# Fitting a minibinder to DNA gyrase

A lone tryptophan sits on a strand at this site on DNA gyrase from Coriobacteriia, among other aromatic rings, leucines and charged loops. Facing it is an 88-residue helical minibinder.

Target sequence: MADERGQGKNVYLTLHENFVREDIAYTDRATGERKTFNQVRLPAGTVIDGKDVGSCEFTPLFVDASRFKGPEWRDIPLLADREVWLKRSVLDPEGRPVTDADGKRVKDVMKVMPQEIKDALTASRRAWAEEHGDDPRALADRGRAARDSAEAIDRSGRTRPDAREIG

Starting binder: MEEEIREIIEELNELDPKSLGYASLAFALAYYLVEEEGMSLEEVERLFEEYGVSEQIRSFFGSDEAFEAMADQYAQAYAEKVERIFGR

Co-folded model of the target and the binder:
Amino acid sequence: MADERGQGKNVYLTLHENFVREDIAYTDRATGERKTFNQVRLPAGTVIDGKDVGSCEFTPLFVDASRFKGPEWRDIPLLADREVWLKRSVLDPEGRPVTDADGKRVKDVMKVMPQEIKDALTASRRAWAEEHGDDPRALADRGRAARDSAEAIDRSGRTRPDAREIG
Amino acid sequence: MEEEIREIIEELNELDPKSLGYASLAFALAYYLVEEEGMSLEEVERLFEEYGVSEQIRSFFGSDEAFEAMADQYAQAYAEKVERIFGR
């Protein structure tokens, strides 16, 4: 049973690895070394305050393998008392990213507490489990659905897509 | 300015360098120095190296894109604190 006091110093989000990138590369200009940072993209159907925040992104410093959900899952520690800034590209009516005068994509920012994200993910998973049941076949189908979502994430903004791709 | 920086570094030195609190305070200070004091990321990295800020944090100063991603996530947590210290 989840610890009701888990809001102490950290709140941990648990996400399937397909929603977490740990390999976003950059080159350190001082050393020339390739380095990486992390990005999470929230699953479709994650609802906070009546809004679907699926596809919104944030960049956690730490990502750990989950010791409770198995090797395909990641635990992400967040400061319990600080907002997470969820970002999502603004699209024009034709579905293209809006850019500012510098050519950078304009993004909506929604500020939420980590516990709100955790609760929304829990609710989404419970709804999914009720629709698909707990039998072994439903668990395999969940794995396929998560993989399909990861392919959508890869198309929508983690790579440098051309200007017509929705990020 | 140096006195304010030193004060914040002293707080960092009391934190576990691998903690979210350490990272958040470090990025808040770095972001302030870049945005409000006009320092380049290269200057901030050298300053943080001199003060012993962890290599893990400083590694994100080597790319504008990486720094922005981390600062957007972490700098806000302590932005008010940093602003108060510099505004005294």

Nothing here is measured in a lab: structures and outcomes alike are computer predictions. Each variant is built on the baseline, the best design so far, and compared with it. Mutations always belong to the binder.

## Around the target's Y26 and F37

Problem: What would you expect from S59->I?

Solution: Expect weaker binding. On helix 4, serine's backbone hydrogen-bonds to target Y26, and the residue rests against target K35. With isoleucine, the model cannot place the binder reliably. A branched, greasy side chain may fit this polar spot poorly.

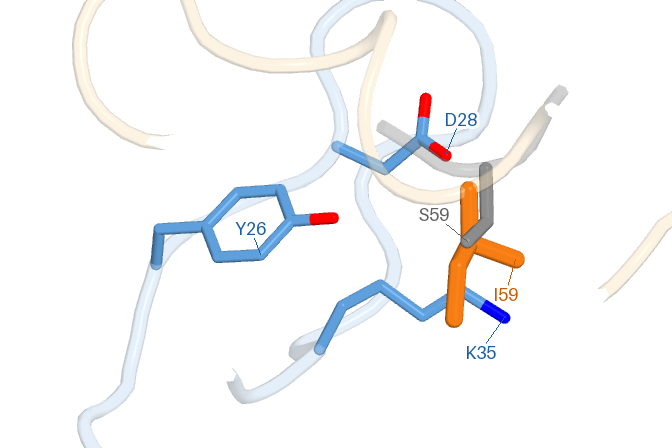
S59->I beside target Y26, D28 and K35, with the old side chain gray, the new one orange and target residues blue. The close-ups each come from a single predicted structure, whose polar contacts are dashed; only those that persist from model to model count as bonds in the text.

Problem: Does A69->S help or hurt?

Solution: It hurts predicted binding. This helix 5 alanine nestles against target F37 and T59, with a backbone hydrogen bond to the latter. The serine variant has no dependable docking, perhaps because a hydroxyl is costly to bury beside an aromatic ring.

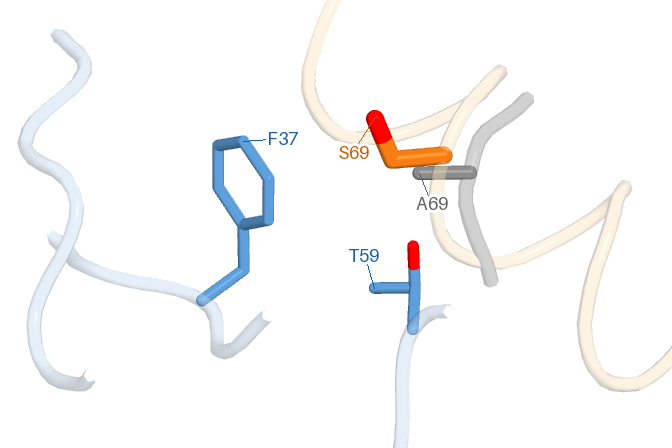
A69->S with target F37 and T59.

Problem: Say whether F60->A hurts or helps.

Solution: It hurts, the model predicts. The helix 4 phenylalanine lies against target F37 and L61, and without it the binder's position becomes uncertain. Alanine is probably too short to cover that hydrophobic surface.

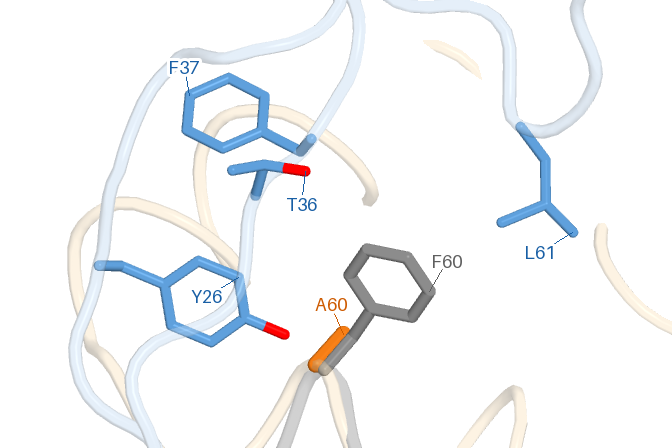
F60->A with target Y26, F37 and L61.

## Strands and loops around the rim

Problem: Weaker or stronger: the binder with Q76->H?

Solution: Much stronger, by prediction. Glutamine on helix 5 leans on target W85. Histidine keeps that contact, adds a hydrogen bond to it and reaches target E83, while binder Q73 gains a hydrogen bond to the backbone of target T59. A flat, polar ring plausibly suits a tryptophan with an acidic neighbor. This variant becomes the baseline.

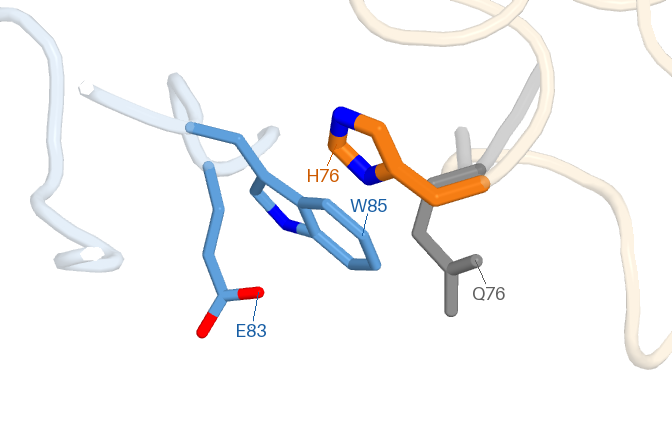
Q76->H with target E83 and W85.

Problem: Does L20->Q strengthen binding?

Solution: No, predicted binding gets far weaker. From helix 2, leucine sits among target F62, P77, L78 and L79. Glutamine leaves the complex without a convincing arrangement, likely because this oily patch offers an amide little to replace its bonds with water.

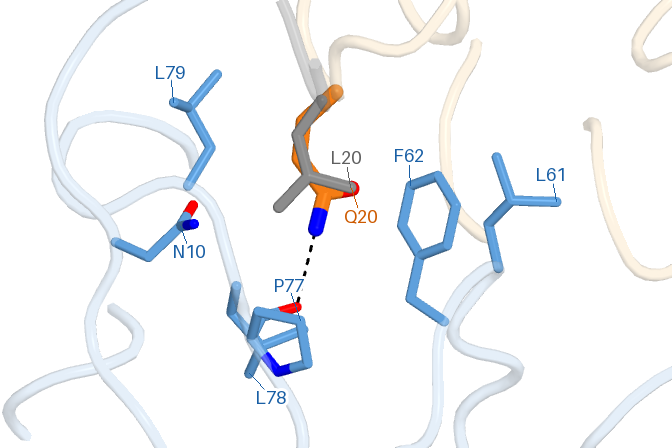
L20->Q with target F62, P77, L78 and L79.

Problem: What is the expected outcome of E45->Q?

Solution: Probably much improved binding. The helix 3 glutamate has no lasting target contact, whereas glutamine hydrogen-bonds to target D28. Removing the negative charge presumably eases the approach to this aspartate. Binder E55 also gains a salt bridge to target K35, though it now lies near the like charges of target D28 and E33, and binder S59 loses its backbone bond to target Y26. The mutation joins the baseline.

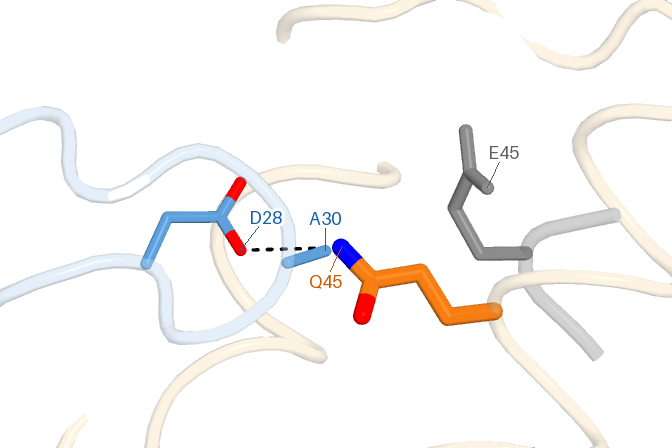
E45->Q with target D28 and A30.

Problem: What would you expect from G21->M/F61->M/K81->E?

Solution: Expect stronger binding. On helix 2, glycine only grazes target L79, while methionine settles against target Q7. On helix 4, position 61 trades a backbone hydrogen bond to target R29 for a faint touch. Position 81, on helix 5, has no steady target contact either way. No single mutation can take the credit, and all three carry forward.

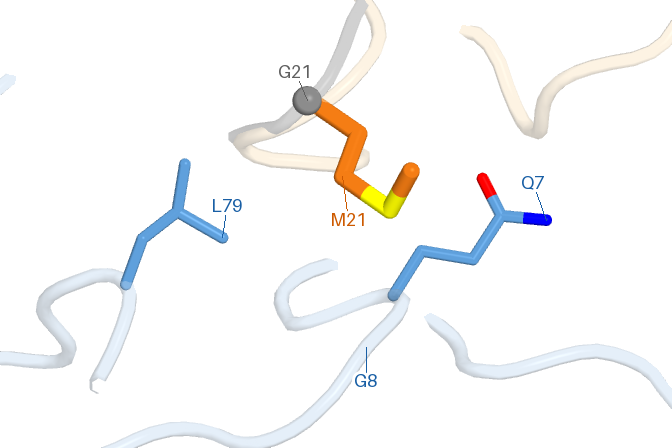
G21->M with target Q7, G8 and L79.

Problem: Does S59->F help or hurt?

Solution: It hurts predicted binding badly. Serine in this baseline hydrogen-bonds to target Y26 and touches target K35. Phenylalanine still touches the lysine and bonds to the tyrosine through its backbone, but binder E55 loses its salt bridge to target K35 and its proximity to the neighboring acids. As with isoleucine, hydrophobic bulk seems unwelcome here.

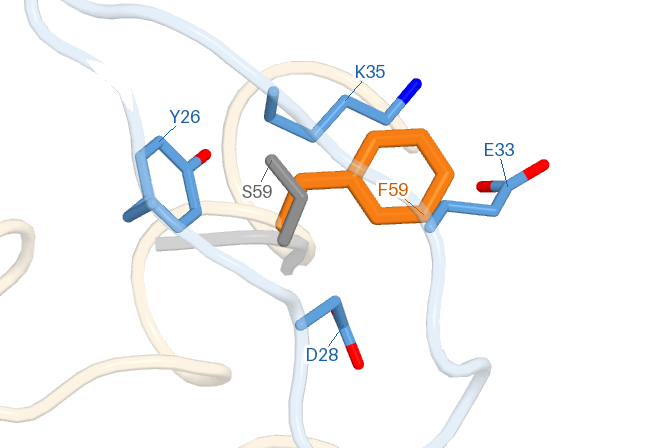
S59->F with target Y26, D28, E33 and K35.

Problem: Say whether K18->Y hurts or helps.

Solution: Neither, in the prediction. Lysine and tyrosine alike only brush target F62 from this binder loop, which probably explains the indifference. The baseline keeps lysine.

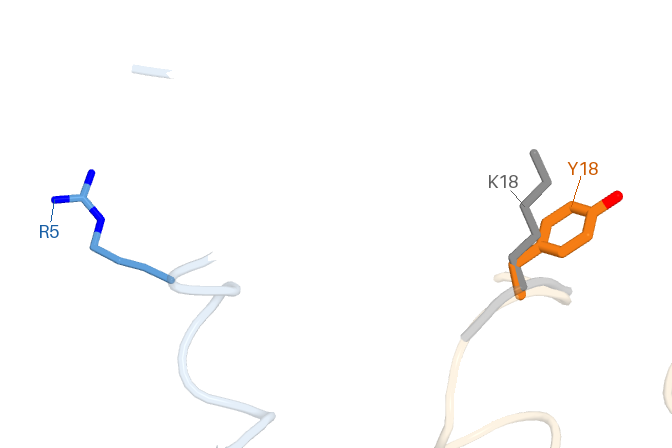
K18->Y with target R5.

## Along the target's F37 and F58 to F62

Problem: Weaker or stronger: the binder with M70->R?

Solution: Far weaker, as modelled. The helix 5 methionine fits against target F37, T59 and L61. With arginine, no trustworthy binding mode emerges, likely because it brings a charge onto a largely nonpolar surface.

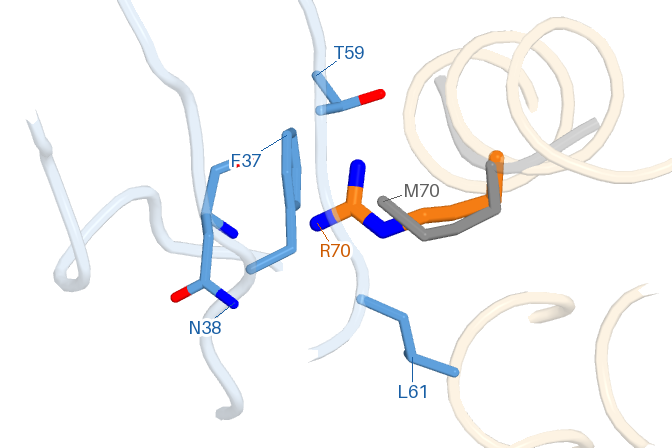
M70->R laid onto the earlier design's pose, with target F37, T59 and L61.

Problem: Does L20->Q/G62->W/A66->L strengthen binding?

Solution: No, expected binding falls sharply. Besides L20 in its oily patch, this replaces a helix 4 glycine whose backbone hydrogen-bonds to target R29, and a helix 5 alanine tucked against target Y26 and F37. The model no longer settles on a placement. The larger side chains may crowd the interface, but L20->Q was already very damaging alone, so their effects remain unknown.

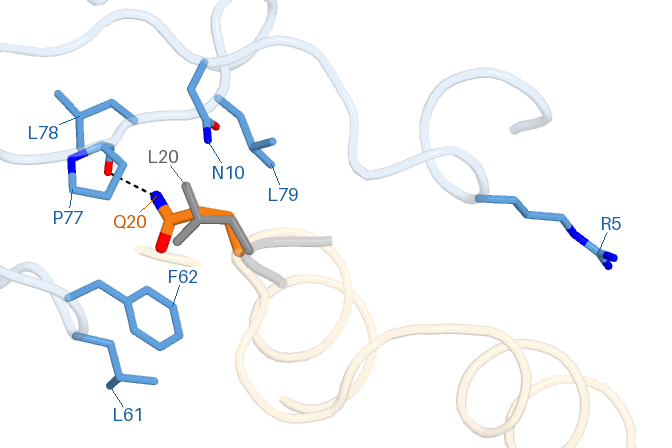
L20->Q with target F62, P77, L78 and L79.

Problem: What is the expected outcome of Q73->K?

Solution: Probably greatly diminished binding. Glutamine on helix 5 lies against target F58 and T59, and the lysine variant cannot be docked with confidence. A charge may be hard to accommodate between these neutral residues.

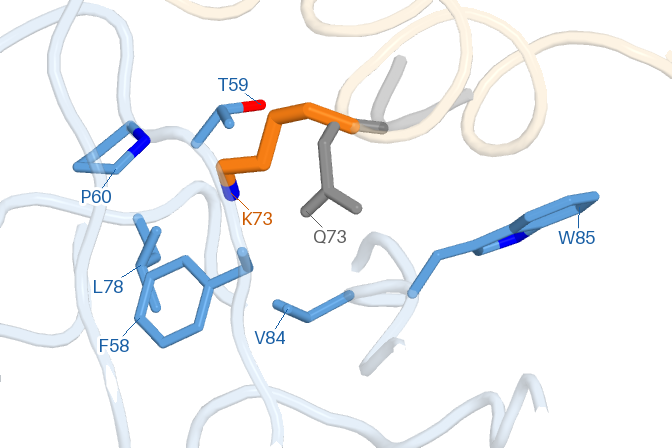
Q73->K with target F58, T59 and P60.

Problem: What would you expect from Q73->Y?

Solution: Expect weaker binding. Tyrosine keeps glutamine's partners and adds target P60 and V84, but binder M70 loses touch with target F37 and T59. The ring may gain its contacts at a neighbor's expense. Together with lysine, this suggests the position prefers something neutral and modest in size.

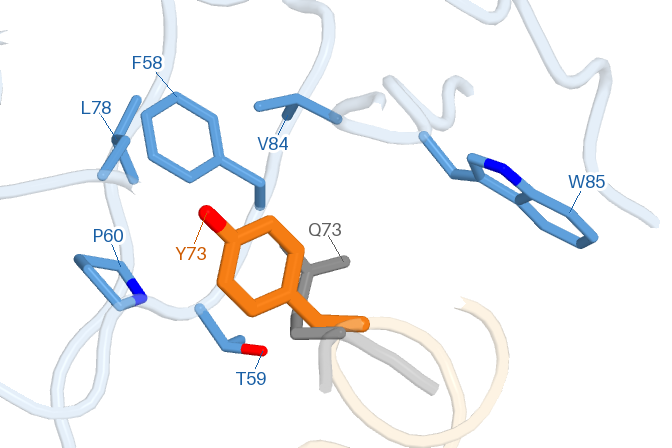
Q73->Y with target F58, T59, P60 and V84.

## From the target's Q7 to W85

Problem: Does M21->K help or hurt?

Solution: Neither, the model suggests. Methionine rests on target Q7, while lysine only skims target Q7 and L79. That contact appears dispensable, though the baseline retains methionine.

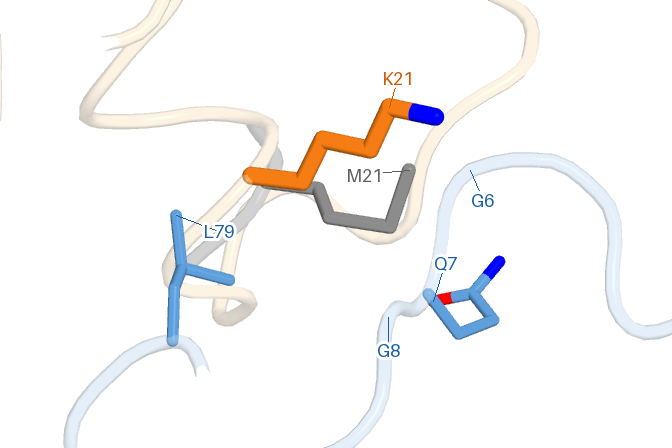
M21->K with target Q7, G8 and L79.

Problem: Say whether M21->Y/F60->I/H76->L hurts or helps.

Solution: It hurts predicted binding greatly. Tyrosine extends position 21's reach from target Q7 to G8 and L79. Isoleucine scarcely meets target Y26 and L61, which phenylalanine covers in the baseline. Leucine keeps target W85 but loses histidine's contact and hydrogen bond with target E83.

Elsewhere, binder Q56 picks up target F62, binder G62 loses a hydrogen bond to target R29, and binder Q73 leaves target T59. The losses at 60 and 76 are plausible causes and echo earlier variants, but these mutations are not separated.

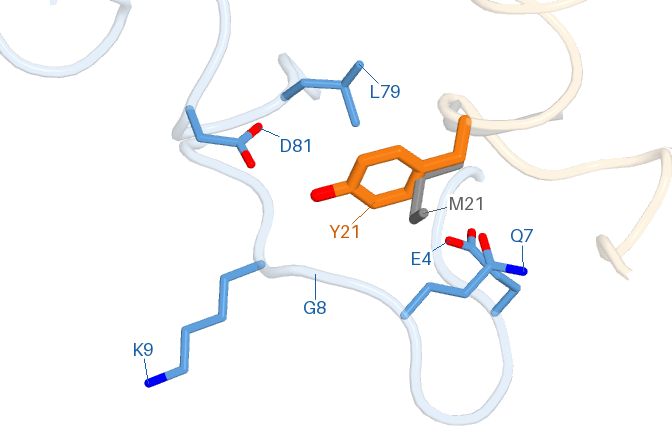
M21->Y with target Q7, G8 and L79.

## The whole interface

The best design carries G21->M/E45->Q/F61->M/Q76->H/K81->E. Its modelled interface is confident, and it is predicted to bind far better than the start.

Final binder: MEEEIREIIEELNELDPKSLMYASLAFALAYYLVEEEGMSLEEVQRLFEEYGVSEQIRSFMGSDEAFEAMADQYAHAYAEEVERIFGR

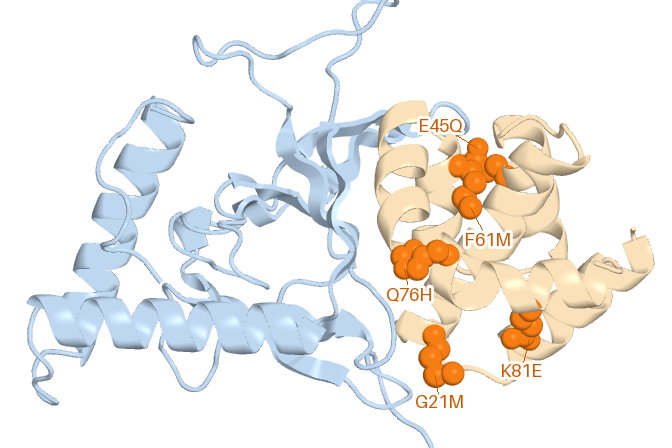
The final complex, with the target pale blue, the binder pale orange and side chains that differ from the start as orange spheres.

The predictions favor a hydrophobic center: leucine at binder position 20 for the target's F62 and L79 patch, phenylalanine at 60, and alanine at 69 and methionine at 70 against target F37 and T59. Around it, they favor polar binder residues: small serine at 59, neutral glutamine at 45 facing target D28, glutamine at 73, and histidine at 76 beside target E83 and W85.

Binder E42 and D64 form salt bridges with target R29, and binder D72 with target K87, though none is varied here. Binder positions 18 and 21 look tolerant. The predictions argue against putting polarity or charge in the center, shrinking the ring at 60, adding hydrophobic bulk at 59, or placing lysine or tyrosine at 73.